# Engineering an antibody Fv against a YdhG-like protein

The target is a YdhG-like domain-containing protein from Micrococcales.

Target sequence: MGEVSDYIAGLEAPDRDVMERIRARAVSLVPDAVEGVSYGMPALRYRDSPLLSIMKAKAHIGLYPYSPPVIEAVASELEGYSWAKGTIRFTPEHPLPDSLVDRIILLRRDEIDEKKKR

Starting Fv, numbered sequentially along each chain: VH: EVQLVESGGGLVQPGGSLRLSCAASGFTLSSYIMNWVRQAPGKGLEWVGEIISIGRTDTTHYAESVKGRFTISRDDSKNSLYLQMNSLKTEDTAVYYCARGFSWWRRILDDEDYEYPWGQGTTVTVSS VL: DIVMTQTPLSLSVTPGQPASISCKSSQSLLLFIGINALNWVLQKPGQSPQRLIYEASKRSSGVPDRFSGSGSGTDFTLKISRVEAEDVGVYYCMQAYEYPTFGQGTKLEIK

Predicted structure:
Amino acid sequence: MGEVSDYIAGLEAPDRDVMERIRARAVSLVPDAVEGVSYGMPALRYRDSPLLSIMKAKAHIGLYPYSPPVIEAVASELEGYSWAKGTIRFTPEHPLPDSLVDRIILLRRDEIDEKKKR
Amino acid sequence: EVQLVESGGGLVQPGGSLRLSCAASGFTLSSYIMNWVRQAPGKGLEWVGEIISIGRTDTTHYAESVKGRFTISRDDSKNSLYLQMNSLKTEDTAVYYCARGFSWWRRILDDEDYEYPWGQGTTVTVSS
Amino acid sequence: DIVMTQTPLSLSVTPGQPASISCKSSQSLLLFIGINALNWVLQKPGQSPQRLIYEASKRSSGVPDRFSGSGSGTDFTLKISRVEAEDVGVYYCMQAYEYPTFGQGTKLEIK
């Protein structure tokens, strides 16, 4: 198991289950991603860049796409959620919709691919 | 209140060993990156190494000057950080500080104070 | 390692006069969230280092407003608008982009 999987497996339900669902979706959407560490967090990494991290804090879970522009691109879909330049906050009781999670992941992947072109 | 208190310094001969301790209070040490930093007499500050806790796994990194000789560990039940120093050299003579490392995800996610708290230091003298 | 280069290494200042210290990093300290990971710390004689400035320009609690930090990327400056006797010590820039590394230090003395 890798750094992201090990971190999530050590959490309690319902945090573990919600975060594992997001990890599994990310790996399915970006099969070349690998588990590692970035910025002191367990991270999925793609083409030597951080793709996504998911971290549990006291009161909420943070989703880190490593890109303020990606968060800005989905900001209209974040009504009801707290967010900042580098993270989107949610809870197991108010989870992010799967379609939004997927869009965030794919936007970050596309951003990494665009910077690595040519 | 966040506090870090180092101890275990002393006089040791070249080739000897010492174990430094850092007792943390006001926060859970295993939730943060922790660092050892040293300062030789009349010299500047030098990073020694870090320990990063990820899940149940610790990851350590060291400055080249101490790699293979120094080992960082922690004891969660005592909320304490340790620096095991082996094969000591005279150039290891310094005041050793523990410091809470920088956690950008906590700064972003929790708006938590991410200051670099420093201990008061403990002195290691390596001399014949 | 991120190499931090500090100038000058020594400064002798008449009380009430300004002081300025430069710090350059071997790579950009600008994080993905637009924050510069640069601290200024002061070590007064006989004391442990204390943070003065973080995120390049923010003063720590209790730091007088005569201290100001500026810069971005690789070039940073600490300014003291009017030096006082209590400002004596060694000033270090410190990067917090990854594991910390430090400039050589600038010793500030009063003439």

All structures and binding effects here are computed predictions, and experiments might show otherwise.

## 1. Heavy-chain T57S

The bottom line on heavy-chain T57S is essentially unchanged predicted binding. In CDR-H2, threonine has no stable contact with the target, whereas serine hydrogen-bonds to target D6. Meanwhile, heavy-chain I54 loses its packing against target V37, which may offset the new bond. The starting Fv remains the working design.

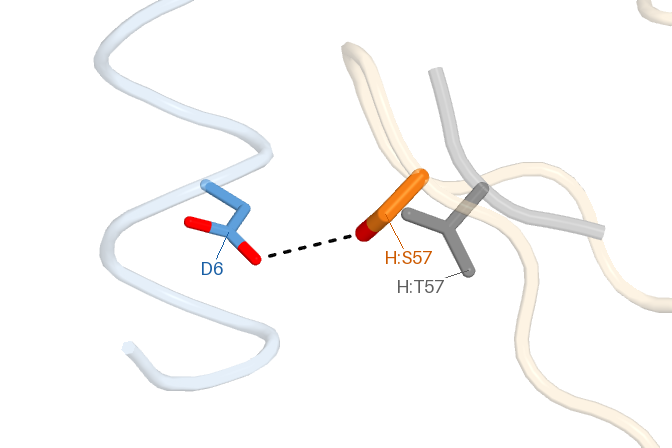
Heavy-chain T57S beside target D6, with the old side chain gray, the new one orange and the target residue blue. In every panel, a dashed line is a polar contact in that particular model; a bond that most other predictions lack is treated as absent in the text.

## 2. Light-chain I33L

With light-chain I33L, the Fv is predicted to bind less tightly. This CDR-L1 isoleucine only grazes target K85 and G86, yet the leucine variant cannot be placed reliably on the target. Such faint contacts do not explain why moving a methyl branch should matter. The swap is dropped.

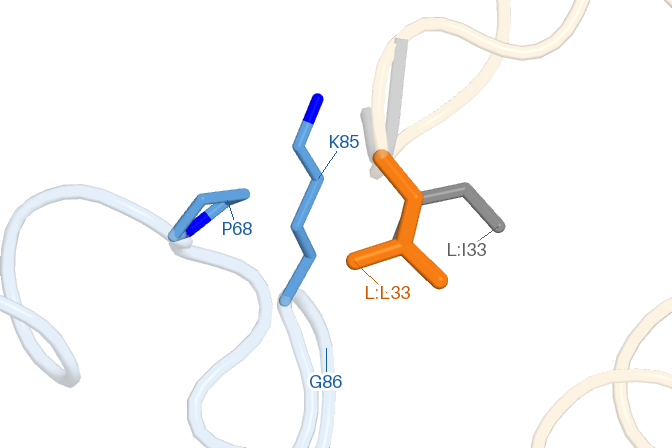
Light-chain I33L, laid onto the earlier design's pose, with target P68, K85 and G86.

## 3. Heavy-chain W105F and D110E, light-chain I33L

The computed consequence of heavy-chain W105F and D110E with light-chain I33L is roughly preserved binding. In CDR-H3, W105 lies against target M41 and M55; the smaller phenylalanine keeps M55 and trades M41 for Y7. Heavy-chain D110E gives up a marginal contact with target A57, and heavy-chain L109 loses target Y64.

Light-chain L33 now rests against target G86, so the effect of this leucine seems to depend on its companions. None of the swaps is kept.

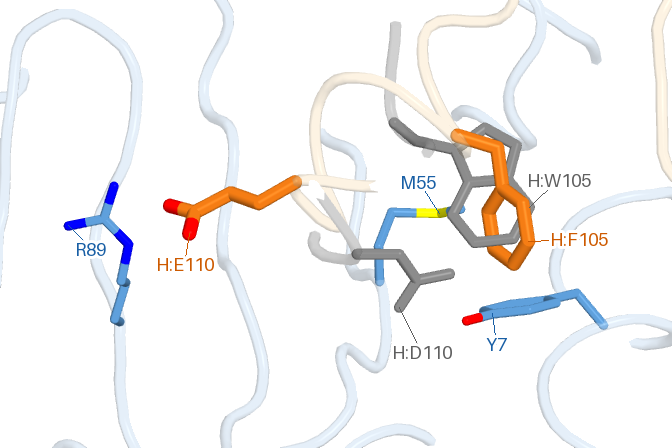
Heavy-chain W105F and D110E, with the old binder laid onto the new pose, beside target Y7, M55 and R89.

## 4. Light-chain F32I

The predicted effect of light-chain F32I on binding is detrimental. In CDR-L1, F32 nestles against target Y39, Y66 and G86, while the isoleucine variant has no dependable binding mode. Both residues are hydrophobic, which suggests that the target's tyrosines favor the reach and flat face of a ring. F32 stays.

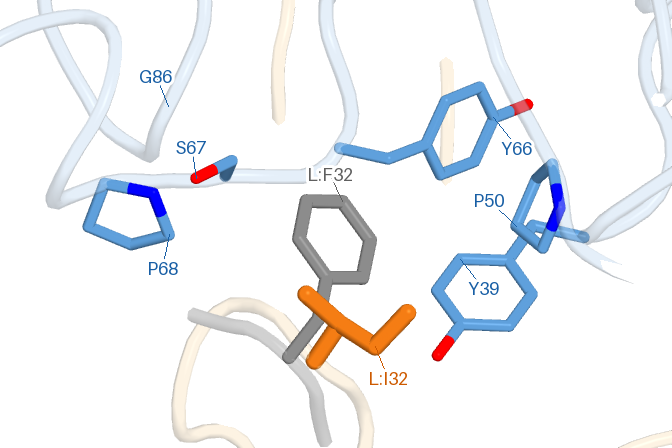
Light-chain F32I among target residues including Y39, Y66 and G86.

## 5. Heavy-chain G55A and L109M, light-chain F32G

Here heavy-chain G55A and L109M are examined with light-chain F32G. Predicted binding is diminished, and the arrangement of the complex becomes uncertain.

Before the swaps, heavy-chain G55 skims target Y7, and L109 in CDR-H3 fits against target A57, H60, G62, Y64 and R89. Flexible methionine might fill that site less well, while glycine strips away the light-chain F32 ring altogether. Variant 4 makes the missing ring a plausible cause, but the effects cannot be separated. All three swaps are discarded.

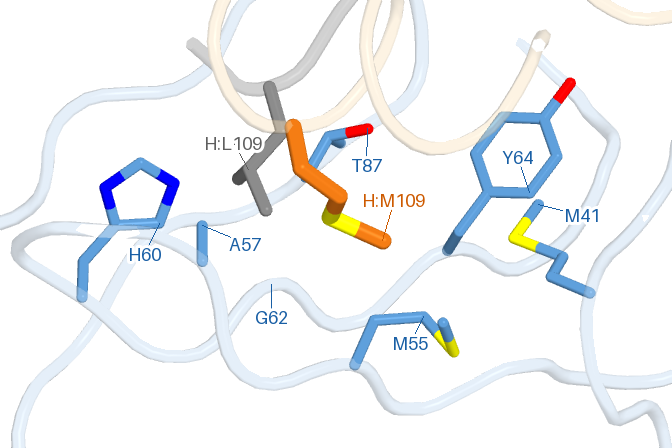
Heavy-chain L109M among target residues including A57, H60, G62 and Y64.

## 6. Heavy-chain I108V

For heavy-chain I108V, the bottom line is improved predicted binding. This CDR-H3 isoleucine presses against target Y64 and T87, and its backbone hydrogen-bonds to target R89. Valine, one carbon smaller, keeps the bond but gives up the packing. The lost contacts do not explain a gain, though a smaller side chain may let the loop settle more comfortably. I108V enters the working design.

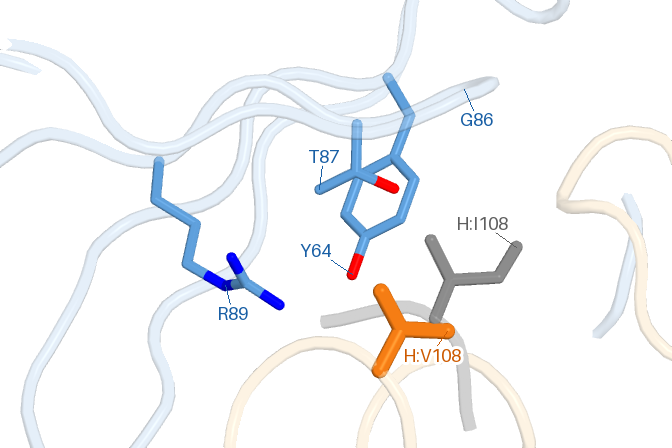
Heavy-chain I108V with target Y64, G86, T87 and R89.

## 7. Heavy-chain T59M and D110Y, light-chain F32N

With heavy-chain T59M and D110Y plus light-chain F32N, the Fv is expected to bind far less tightly. In the working design, heavy-chain T59 only brushes target V37, but D110 lies against target K58 and hydrogen-bonds to its backbone. Light-chain F32 meets target Y39, Y64, Y66 and G86.

The variant yields no trustworthy complex. Removing a negative charge beside a lysine and placing a small polar amide among tyrosine rings could both contribute. The working design is unchanged.

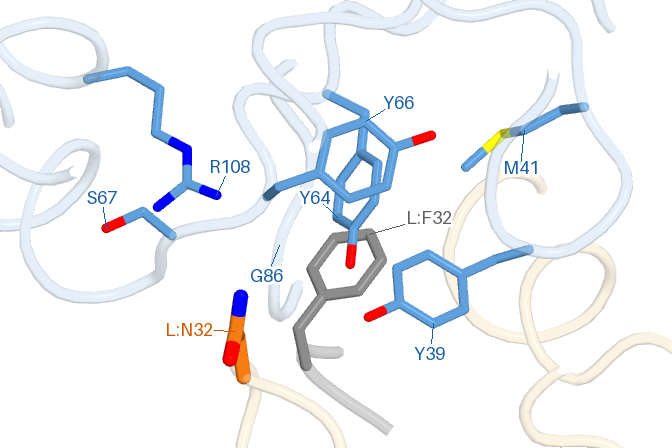
Light-chain F32N among target residues including Y39, Y64, Y66 and G86.

## 8. Heavy-chain G55W

The modelled consequence of heavy-chain G55W is weakened binding. This CDR-H2 glycine scarcely reaches target D6 and Y7. Tryptophan packs against Y7, and light-chain F32 gains target M41, but the salt bridge from heavy-chain E112 to target K58 disappears. The bulky ring may buy local contact at the expense of fit elsewhere. Glycine is retained.

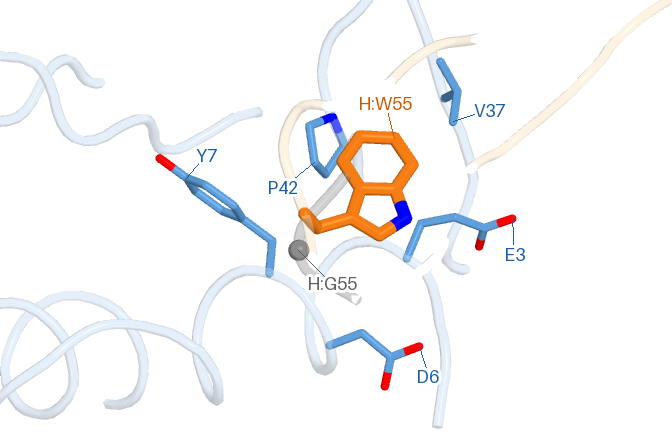
Heavy-chain G55W with target E3, D6, Y7, V37 and P42.

## 9. Heavy-chain I54F

The effect of heavy-chain I54F on predicted binding is favorable. In CDR-H2, isoleucine already contacts target E3, Y7, V37 and P42. Phenylalanine keeps these partners and also reaches target M41, probably covering this largely nonpolar patch more fully. Unlike G55W next door, the swap enlarges a side chain that is already well seated. I54F joins I108V in the working design.

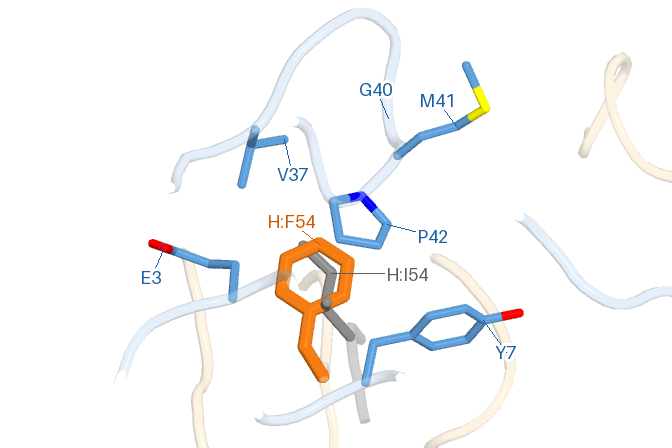
Heavy-chain I54F with target E3, Y7, V37, G40, M41 and P42.

## 10. Heavy-chain F102G

Here heavy-chain F102G is examined, and computed binding is largely unaffected. Neither residue makes a lasting target contact from this CDR-H3 position, which probably explains why a whole ring is dispensable. Lying in a CDR does not by itself put a residue in the interface. The swap is not carried forward.

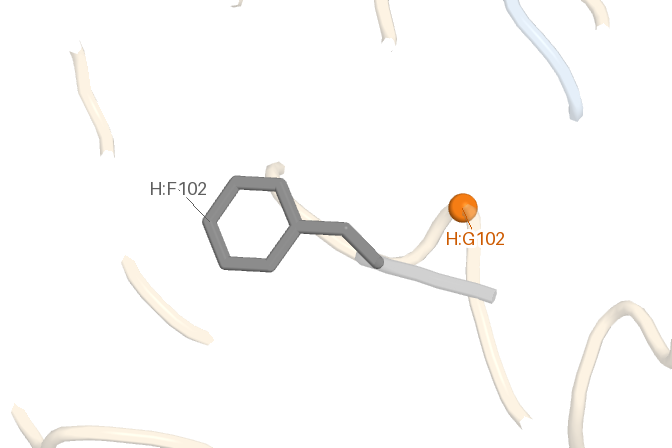
Heavy-chain F102G, with no target residue close enough to draw.

## 11. Heavy-chain R56S and R106Q, light-chain F32L

The bottom line on heavy-chain R56S and R106Q with light-chain F32L is much poorer predicted binding. Heavy-chain R56S exchanges a salt bridge to target D6 for hydrogen bonds to the backbone of target G10. Heavy-chain Q106 grazes target A57, where arginine had no regular partner. Light-chain L32 keeps target Y39 and gains P50, but loses Y64, Y66 and G86.

The whole Fv shifts: heavy-chain F54 leaves target E3, V37 and P42 for A57, while heavy-chain Y32 and D111 pick up target K58 and R89, respectively. These new contacts apparently fail to compensate, although no single swap can be blamed. None is kept.

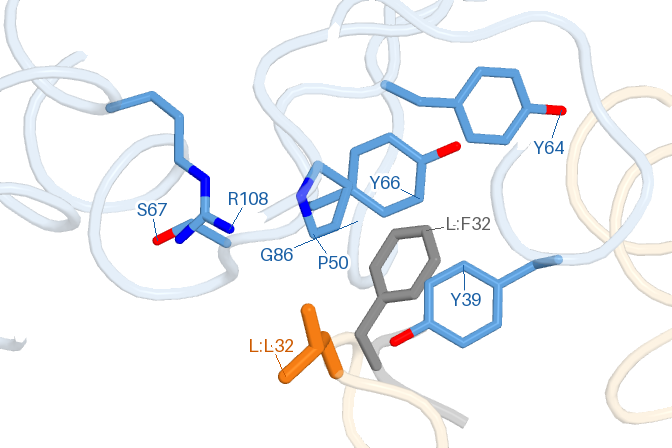
Light-chain F32L among target residues including Y39, P50, Y64, Y66 and G86.

## 12. Light-chain L31D

With light-chain L31D, the modelled Fv binds less tightly. Both side chains contact target Y39 from CDR-L1, but charged aspartate is probably a poorer partner for the ring, being costly to withdraw from water.

The heavy chain also adjusts. Its I52 and F54 gain target G40 and its V108 gains target Y64, but it loses contacts from F54 to target E3 and from D110 to target K58, along with the R56 salt bridge to target D6. Leucine stays.

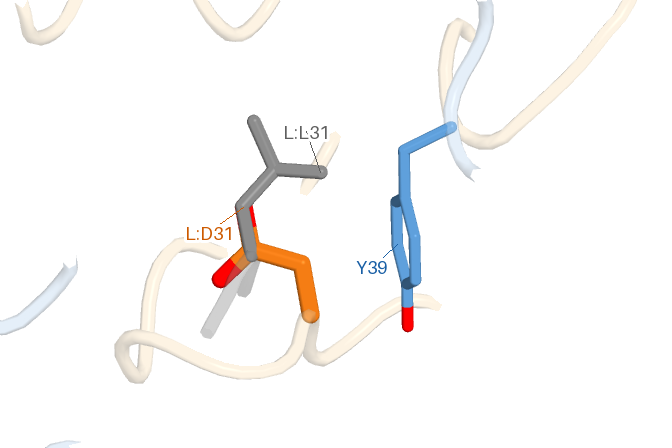
Light-chain L31D beside target Y39.

## 13. Light-chain S60D

The expected consequence of light-chain S60D is binding at about the same level. Neither residue engages the target consistently from CDR-L2. Elsewhere, heavy-chain W105 trades target Y64 for G40, heavy-chain V108 loses its hydrogen bond to target R89, and heavy-chain L109 loses target G62. The contacts do not explain why these losses are tolerated. The working design keeps serine.

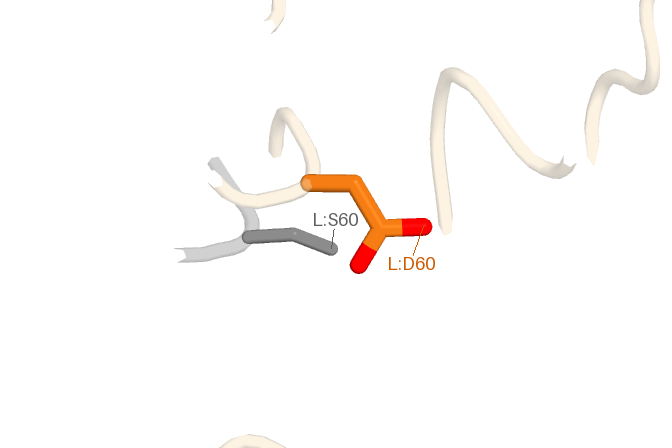
Light-chain S60D, with no target residue near enough to show.

## 14. Heavy-chain I52L and Y114N, light-chain L31E

The predicted effect of heavy-chain I52L and Y114N with light-chain L31E on binding is strongly detrimental. Heavy-chain I52 skims target V37 and G40, and leucine settles against G40. Heavy-chain Y114N removes a faint contact with target K58. Light-chain E31 still meets target Y39.

Heavy-chain F54 gains target M55 but loses E3 and V37, and the salt bridge from heavy-chain R56 to target D6 breaks. The resemblance to variant 12 suggests that an acid at light-chain 31 contributes, though the other swaps may too. All are dropped.

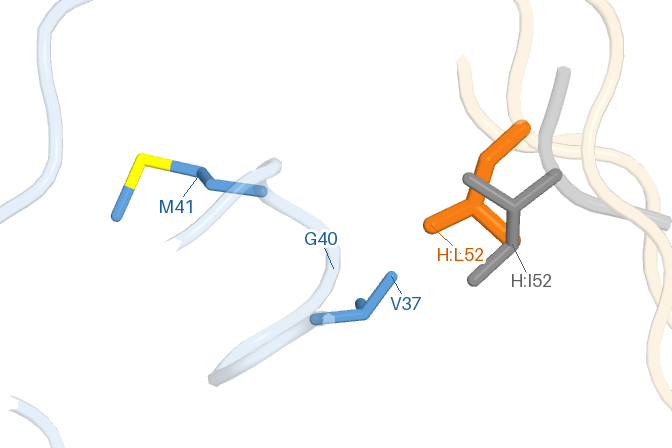
Heavy-chain I52L with target V37, G40 and M41.

## 15. Heavy-chain T57S and S103D, light-chain A96Y

Here heavy-chain T57S and S103D are examined with light-chain A96Y. Predicted binding is enhanced. Heavy-chain T57 by now packs against target E3 and D6 and hydrogen-bonds to D6; serine keeps only the bond. Heavy-chain 103 in CDR-H3 and light-chain 96 in CDR-L3 have no persistent target contact before or after.

The contacts leave the gain unexplained, although an indirect effect on loop shape is possible. T57S alone was neutral in the starting Fv, and no individual swap can be credited here. All three enter the working design.

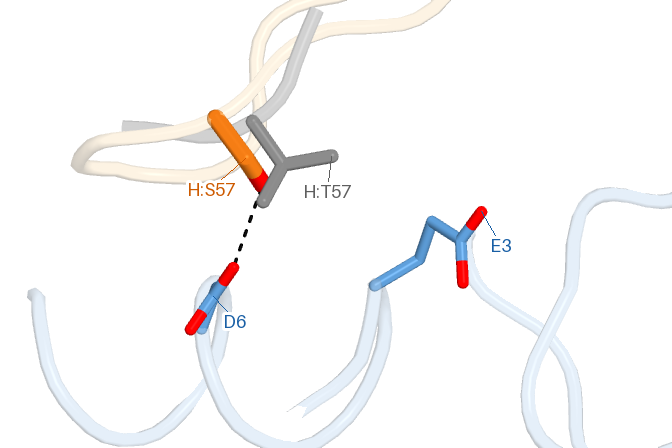
Heavy-chain T57S with target E3 and D6.

## 16. Light-chain G34W

For light-chain G34W, the bottom line is far poorer computed binding. This CDR-L1 glycine lightly brushes target K85, and with tryptophan no convincing complex emerges. There may be no room for the large ring, or the loop may need backbone angles that favor glycine. The swap is rejected.

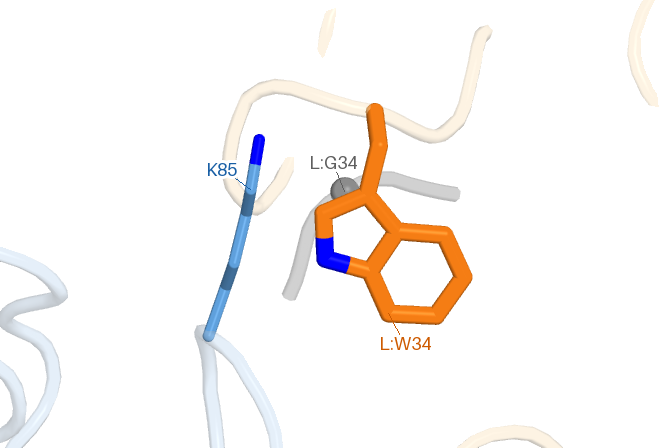
Light-chain G34W beside target K85.

## The final design and what the target favors

The best design is variant 15, which carries heavy-chain I54F, T57S, S103D and I108V with light-chain A96Y. It is predicted to bind far better than the starting Fv, and its interface is modelled with confidence.

Final sequence: VH: EVQLVESGGGLVQPGGSLRLSCAASGFTLSSYIMNWVRQAPGKGLEWVGEIISFGRSDTTHYAESVKGRFTISRDDSKNSLYLQMNSLKTEDTAVYYCARGFDWWRRVLDDEDYEYPWGQGTTVTVSS VL: DIVMTQTPLSLSVTPGQPASISCKSSQSLLLFIGINALNWVLQKPGQSPQRLIYEASKRSSGVPDRFSGSGSGTDFTLKISRVEAEDVGVYYCMQYYEYPTFGQGTKLEIK

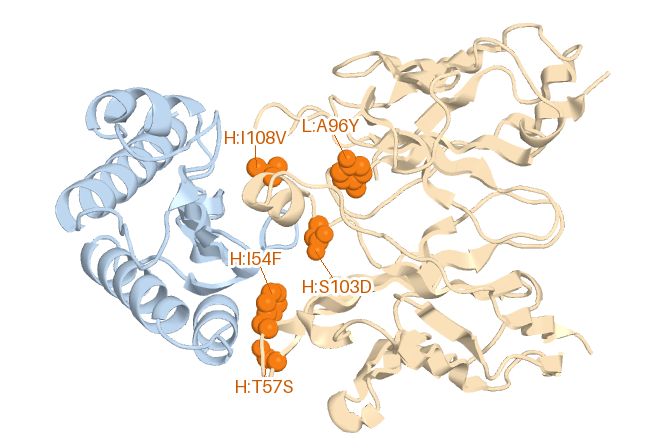
The whole final complex, with the target pale blue, the binder pale orange and the side chains that differ from the start as orange spheres.

The predictions favor well-fitted nonpolar side chains at the core of the interface. Light-chain 32 prefers phenylalanine against target Y39, Y64, Y66 and G86, supported by light-chain L31 and Y97 on target Y39. Heavy-chain 54 prefers phenylalanine over isoleucine against target E3, Y7, V37 and P42. In CDR-H3, W104 and W105 together cover target Y39, M41, M55 and Y64, while a compact V108 and its neighbor L109 form backbone hydrogen bonds to target R89.

Polar contacts complete the modelled interface, with the heavy-chain S57 hydroxyl at target D6 and the acidic heavy-chain D110 and E112 at target K58, though their separate contributions remain uncertain.

The predictions argue against replacing the light-chain F32 ring with a smaller, nonaromatic residue, putting an acid at light-chain 31, or substituting tryptophan for the glycines at heavy-chain 55 and light-chain 34.